# Designing a minibinder against a DUF6527 family protein

The target is a DUF6527 family protein from Bacteroidota, possibly a single domain of it: MKNERFVTTFVEYMPKEIDDMVLYISMENKICIHLCACGCKEKVVTRLSPKDWNLFYDGKELTMFPSIGNWNFKCRSHYWIRKNMFVFIPEEKKKKKRFFFW

The starting design is an 88-residue minibinder: MEYIEEEGFEVLVAPFTKDSYLISVEVELKDEDEDEEELIEKLKRIVEEVAKRKGLENNYKLKRIQVNHHPHGEIKTLLLIAEFEKEQ

Backbone model:
């Protein structure tokens, strides 16, 4: 279980360089960005709206709903953001059709 | 930020960094059998058209495309996000 917590930073514009374990929030443009929780350094942008992701922020800790599915990334990471921590969701096994040669 | 309609899709255009815009679009996926590859290619074209309509074609270039999803129960939504960065 990962005990490491990311830092939340509110910005007007996103910086060109995104630091690991920092979640950047632009409330004006209603977007967030962080580096993928798996460590692959892919940039993950989330839109904030009733139909996309919702934020709960109590002045210290950030939670997002729903989960983030990066199934088009090579890492295929899937996780929650809960109280400044990434909480991974195990990947469901996709059954492959087997082709047998003898 | 603003929404622009293109081919029946609602496309968001928003500032991102000081030198870039995000152009993004989401689609609710119907059933498990949707061909996401074909949809992603269509959404890429739509985003490029919106970039042209916003006048970004000559002074900005497509730097990065992100595709991810937000699942909620039985509903899965595909989000395509394109970053257009100003050339120096």

The target's site combines strands and loops. It includes a hydrophobic patch of Met14, Ile31, Ile33 and Val45, a charged stretch with Arg47, Lys51 and Asp52 beside Trp53, and a segment from Pro66 to Phe73 that offers backbone hydrogen bonds.

All structures and outcomes here come from computation, not from measurements of binding. Each candidate makes replacements in the binder and is compared with the running best, initially the starting design. Replacements carry forward only when a candidate ranks higher.

## The hydrophobic patch and its neighbors

Q: The binder's Phe16, on strand 2, lies against the target's hydrophobic patch. Its Gln66, on strand 4, contacts target Val44, Val45 and Phe73. What do F16Y and Q66Y do?

A: Computed binding goes down. Binder Tyr16 loses target Val45, while binder Tyr66 loses Val44, Phe73 and a hydrogen bond to the Val45 backbone. A hydroxyl may suit the nonpolar patch poorly, but either replacement could be responsible.

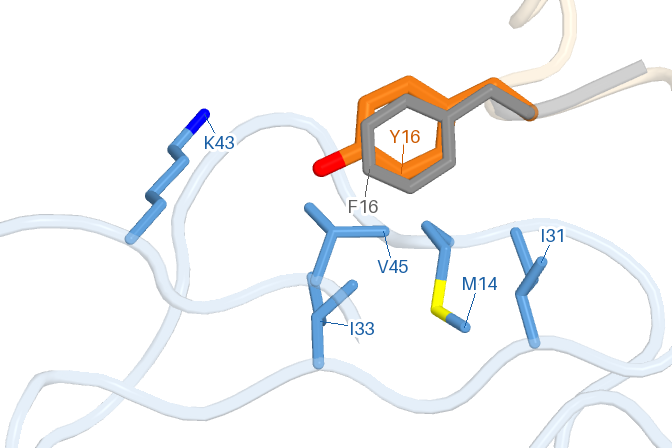
F16Y is shown near target Met14, Ile31, Ile33 and Val45, with the old side chain gray, the new one orange and target residues blue. The close-ups each come from a single predicted structure, whose polar contacts are dashed; the description keeps to bonds found in a majority of the models.

Q: In the binder's loops, Met1 touches target Asn29 and Lys30, and Asp19 forms a salt bridge with target Lys16. On strand 4, His70 hydrogen-bonds to target Asp52 and contacts Trp53 and Pro66. How do M1I, D19G and H70N fare?

A: The candidate ranks lower. Binder Ile1 keeps only target Asn29, Gly19 makes no lasting contact, and Asn70 keeps only target Pro66. These losses plausibly add up.

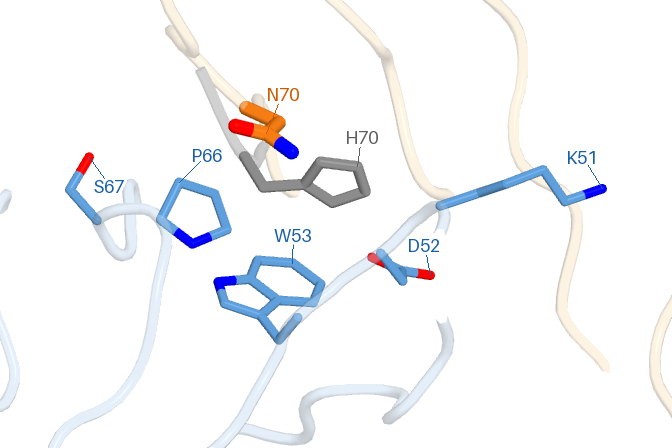
H70N is shown with target Asp52, Trp53 and Pro66.

Q: The binder's Pro15, on strand 2, touches target Asn29 and bonds to it through the backbone. Its Val25, on strand 3, grazes target Arg47. What follows from P15I and V25I?

A: Predicted binding is reduced. Binder Ile15 keeps the bond but leans toward target Tyr13, and Ile25 stays peripheral. Proline's rigidity may help shape this strand.

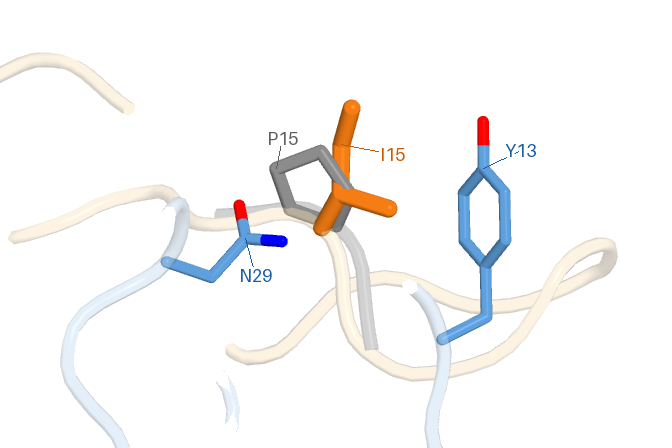
P15I is shown with target Tyr13 and Asn29.

Q: Binder Leu12, on strand 2, rests against target Arg47, and binder Ser24, on strand 3, hydrogen-bonds to it. Binder Pro15 adjoins target Asn29. What about L12G, P15Q and S24D?

A: Computed binding falls sharply. Binder Asp24 gains a salt bridge to target Arg47 and Gln15 touches target Tyr13, but Gly12 loses contact. Binder His69 also loses its backbone pairing with target Gly69. The new charge pair apparently cannot offset the losses.

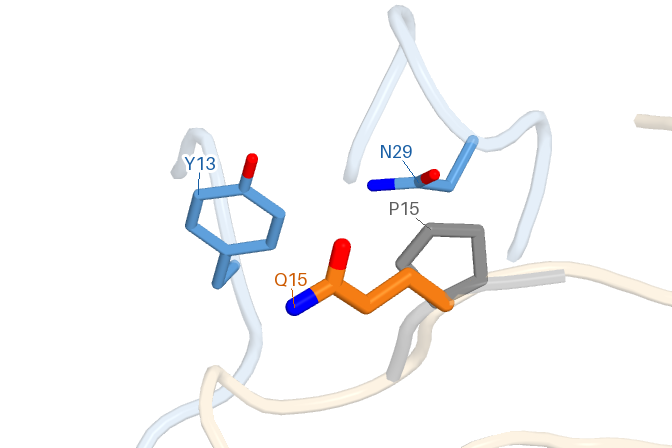
P15Q is shown beside target Tyr13 and Asn29.

## Strand 4 and the surface around target Trp53

Q: Binder His70 contacts target Asp52, Trp53 and Pro66, and binder His72 touches that same proline. What happens with H70L and H72D?

A: The pair is predicted to boost binding and joins the running best. The pose shifts, with binder Leu70 against target Asp52 and Trp53. Binder Asp72 hydrogen-bonds to target Ser67, Trp71, His78 and the Gly69 backbone. Leucine probably suits the tryptophan's face and aspartate the nearby donors, though their contributions cannot be separated.

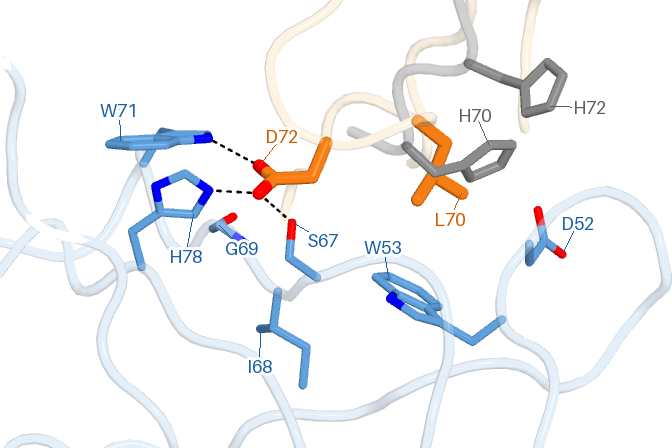
H72D and H70L are shown with target Asp52, Trp53, Ser67, Trp71 and His78, the old binder laid onto the new pose.

Q: Binder Val67, on strand 4, only brushes target Asn72, as binder Glu85, on strand 5, does target Lys16. How do V67S and E85D compare?

A: They underperform in silico. Binder Ser67 hydrogen-bonds to target Asn72, and Asp85 has no steady partner. The pose moves and binder Asp72 loses target Ser67, perhaps because serine supports a strand less well than valine.

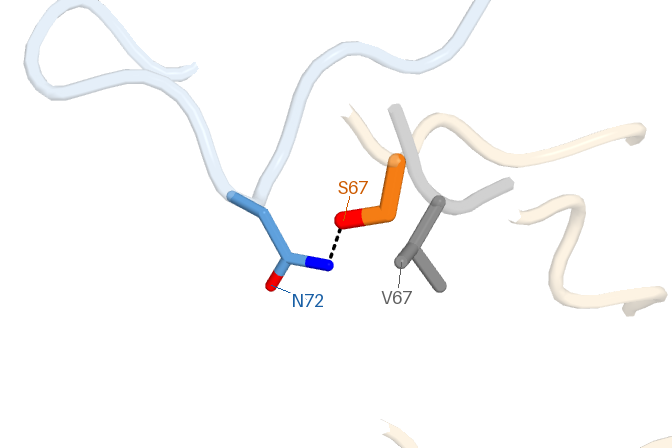
V67S is shown with target Asn72.

Q: Binder Ser24 bonds to target Arg47, Gln66 holds target Val45, and Pro71, on strand 4, skims target Pro66. What comes of S24G, Q66R and P71S?

A: Predicted binding is greatly reduced, and the binder cannot be placed reliably. Glycine may loosen strand 3, or arginine may be repelled by target Lys43, but no contacts are available to check.

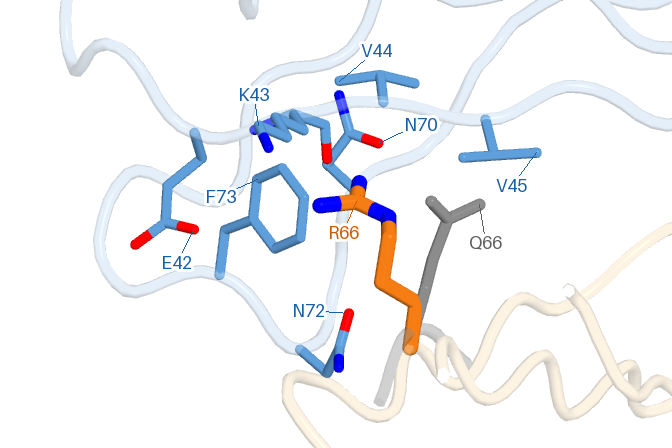
Q66R is shown near target Glu42, Lys43 and Val45, the variant laid onto the earlier design's pose.

## The central strands and target Arg47

Q: On the binder's strand 3, Leu22 contacts target Ile31 and Val45. Glu26 forms salt bridges with target Arg47 and Lys51 but sits near the like-charged Asp52. What do L22M and E26Q do?

A: This candidate ranks far lower. Binder Met22 loses target Ile31, and Gln26 hardly reaches the charged residues. Giving up salt bridges with no packing in return may be costly, as may the thinner hydrophobic contact.

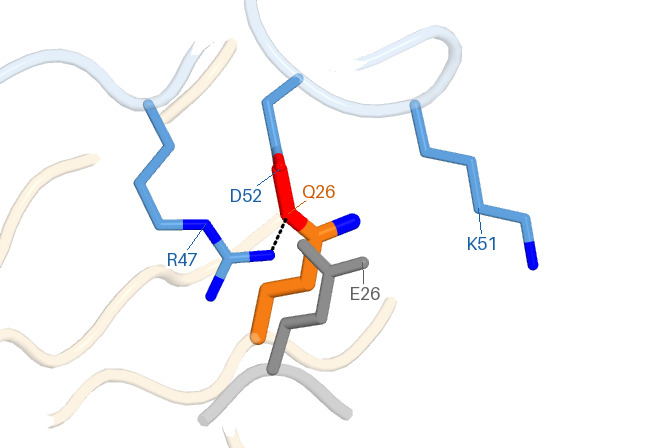
E26Q is shown with target Arg47, Lys51 and Asp52.

Q: Binder Pro15 touches target Tyr13 and Asn29, while Leu79, on strand 5, touches target Arg47 and Trp53. How do P15H and L79W fare?

A: They are predicted to diminish binding severely, leaving no dependable model of the complex. Tryptophan may crowd the interface, though losing the proline could also matter.

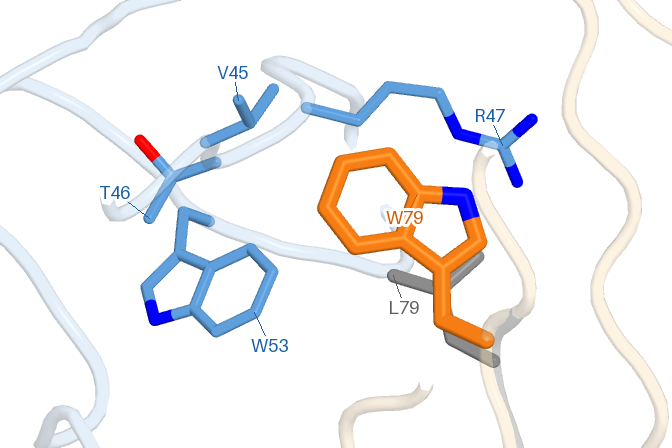
L79W is shown with target Val45, Arg47 and Trp53.

Q: Binder Glu26 pairs with target Arg47 and Lys51, Pro71 skims target Pro66, and Leu79 meets target Arg47 and Trp53. What about E26L, P71V and L79N?

A: Predicted binding is improved, and all three enter the running best. In a shifted pose, binder Leu26 lies against target Arg47 and Asp52, without the earlier charge repulsion. Binder Val71 pairs with the target's Ser67 backbone and contacts Trp71 and His78, plausibly helped by a backbone NH that proline lacks. Binder Asn79 bonds to the target's Val45 backbone and still touches Trp53. No single replacement can take the credit.

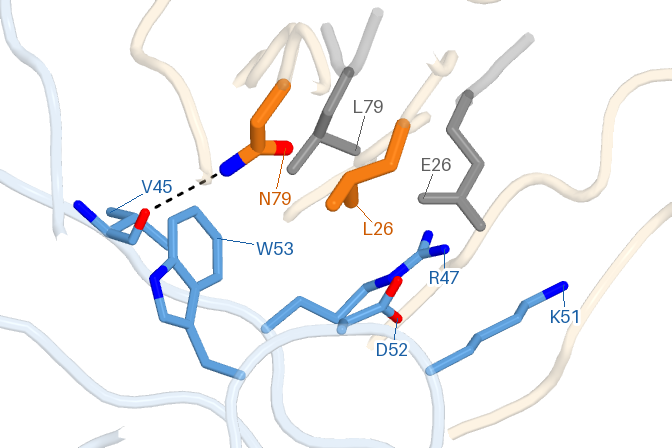
E26L and L79N are shown with target Val45, Arg47, Asp52 and Trp53.

## The rim of the interface

Q: Binder Asp19 forms a salt bridge with target Lys16, and binder Asp72 now touches only target Pro66. What follows from D19Y and D72N?

A: Predicted binding is essentially unchanged, so neither is kept. Binder Tyr19 loses contact, while Asn72 touches target Phe65 and Pro66. Neither negative charge seems essential in this pose.

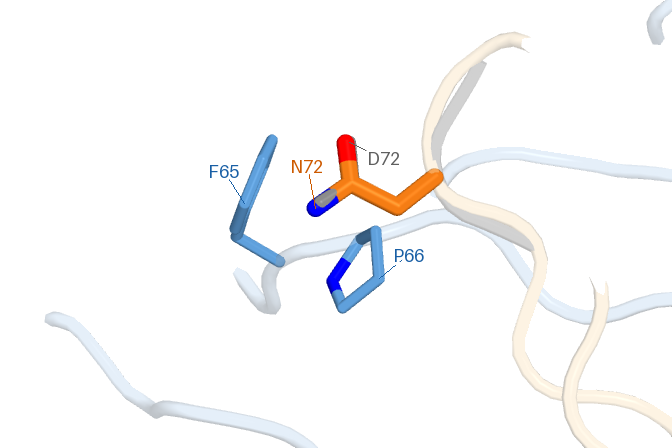
D72N is shown with target Phe65 and Pro66.

Q: On the binder's strand 2, Glu10 forms a salt bridge with target Lys51, and Thr17 touches target Met14. What do E10W and T17M do?

A: Computed binding goes down. Binder Trp10 merely grazes target Arg47, while Met17 keeps target Met14 and adds Lys16. The lost salt bridge or the loss of strand-favoring threonine may be responsible.

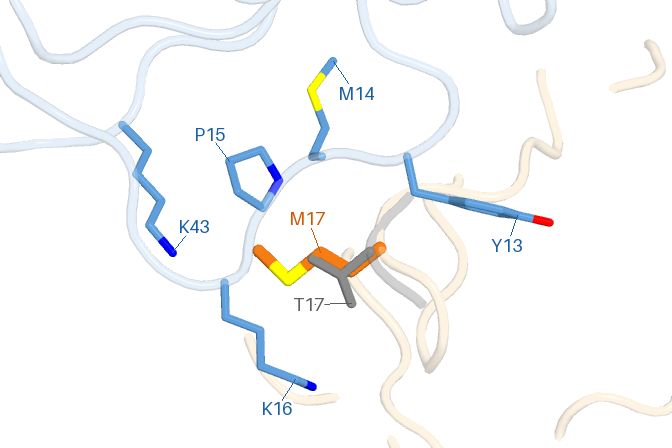
T17M is shown with target Met14 and Lys16.

## Along strands 2 and 4

Q: Binder Phe16 contacts target Met14, Ile31 and Ile33, Val67 touches target Asn72, and Leu70 meets target Asp52, Trp53 and Pro66. How do F16Y, V67F and L70M compare?

A: They rank lower. All three keep their partners, and binder Phe67 adds a backbone bond to target Asn72. Binder Leu22 trades target Ile31 for Val45, but the contacts offer no clear explanation.

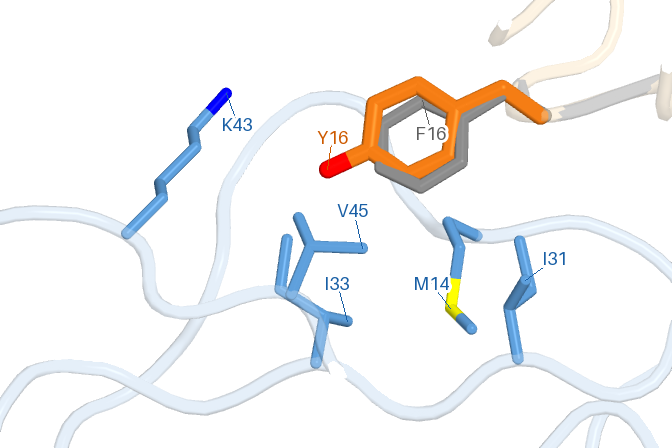
F16Y is shown against target Met14, Ile31 and Ile33.

Q: Binder His69 and Val71 pair with the backbones of target Gly69 and Ser67, respectively, and both touch target Trp71. What happens with H69L and V71L?

A: The candidate underperforms badly in silico. Binder Leu69 keeps its pairing and the tryptophan contact, but Leu71 loses both. Valine's compact, branched shape may be what seats this strand.

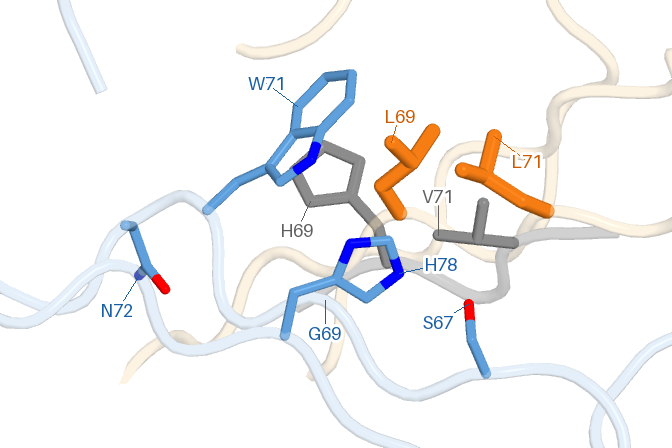
H69L and V71L are shown with target Ser67, Gly69, Trp71 and His78.

Q: Binder Tyr3, on strand 1, brushes target Arg47, Leu48 and Ser49. On strand 2, Ala14 touches target Asn29 and Thr17 touches target Met14. What about Y3M, A14L and T17V?

A: Computed binding drops steeply. Binder Met3 stays marginal, Val17 keeps its partner, and Leu14 adds target Ile31. However, binder Met1, Pro15 and Lys18 lose contacts with target Asn29 or Tyr13, suggesting that added bulk may displace this edge.

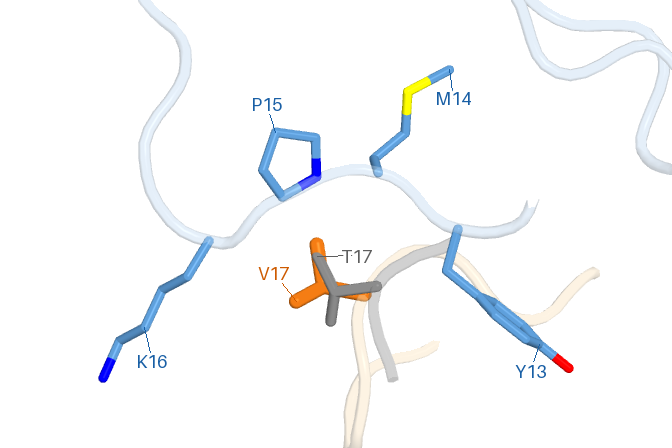
T17V is shown with target Tyr13, Met14 and Lys16.

Q: Binder Pro15 contacts target Tyr13 and Asn29, and Leu26 contacts target Arg47 and Asp52. What comes of P15T and L26W?

A: The pair ranks much lower. Binder Thr15 loses target Asn29. Binder Trp26 keeps its partners, but binder Leu12 loses target Arg47, possibly crowded out by the large ring.

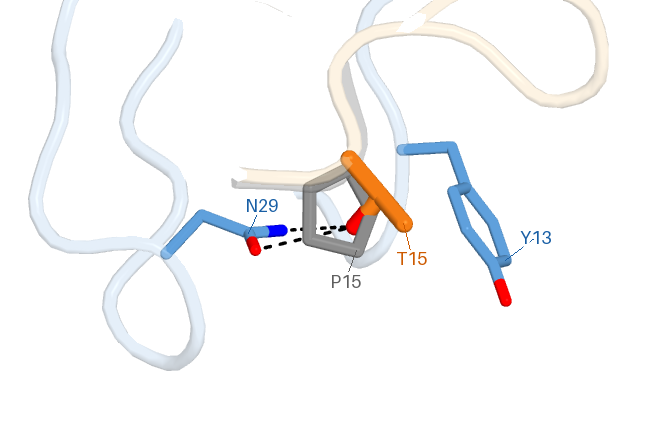
P15T is shown with target Tyr13 and Asn29.

Q: Binder Asp19 pairs with target Lys16, His69 meets target Gly69 and Trp71, and Leu70 meets target Asp52, Trp53 and Pro66. How do D19E, H69S and L70H fare?

A: Predicted binding is strongly reduced. Binder Glu19 keeps the salt bridge, Ser69 bonds to target Trp71, and His70 bonds to the target's Lys51 backbone. These polar contacts may not repay the loss of a ring at 69 and a hydrophobe at 70.

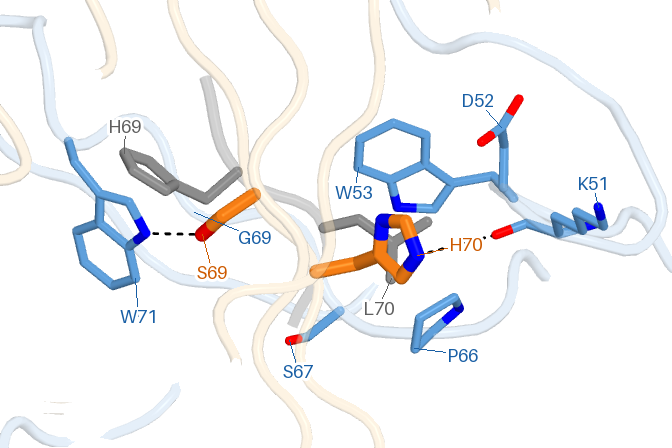
H69S and L70H are shown with target Lys51, Asp52, Trp53, Gly69 and Trp71.

## What this target wants

The overall best carries E26L, H70L, P71V, H72D and L79N. It ranks far above the start, with a confidently predicted interface: MEYIEEEGFEVLVAPFTKDSYLISVLVELKDEDEDEEELIEKLKRIVEEVAKRKGLENNYKLKRIQVNHLVDGEIKTLNLIAEFEKEQ

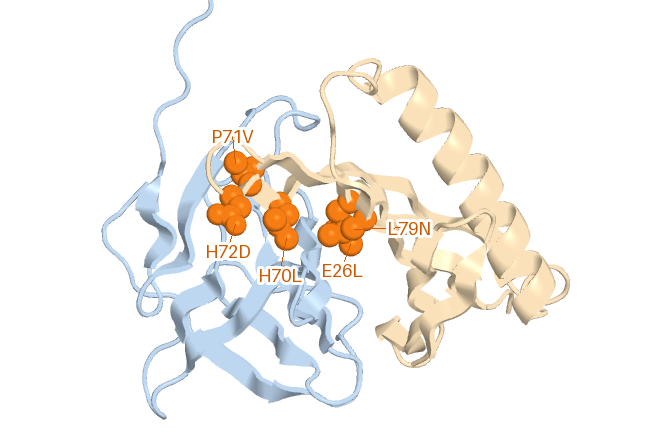
The final complex is shown with the target pale blue, the binder pale orange and side chains that differ from the start as orange spheres.

The predictions favor backbone pairing flanked by closely fitting side chains, although grouped replacements leave each position's share uncertain. On the binder's strand 4, they favor His69 and Val71, which pair with target Gly69 and Ser67 and touch Trp71, with hydrophobic Leu70 against target Trp53. On strand 2, they favor small Ala14, rigid Pro15 and nonpolar Phe16, which pairs with target Met14 and contacts the hydrophobic patch.

Between these anchors, the preferred design sets binder Leu12, Ser24 and Leu26 around target Arg47, with Leu22 against target Ile31. It uses the amide of binder Asn79 to reach the target's Val45 backbone. The negative charges at binder positions 19 and 72 appear dispensable.

The predictions argue against replacing binder Pro15 or His69, and against tyrosine at 16, glycine at 12 or 24, and tryptophan at 10, 26 or 79. They also discourage trading backbone pairing or snug packing for an extra polar contact.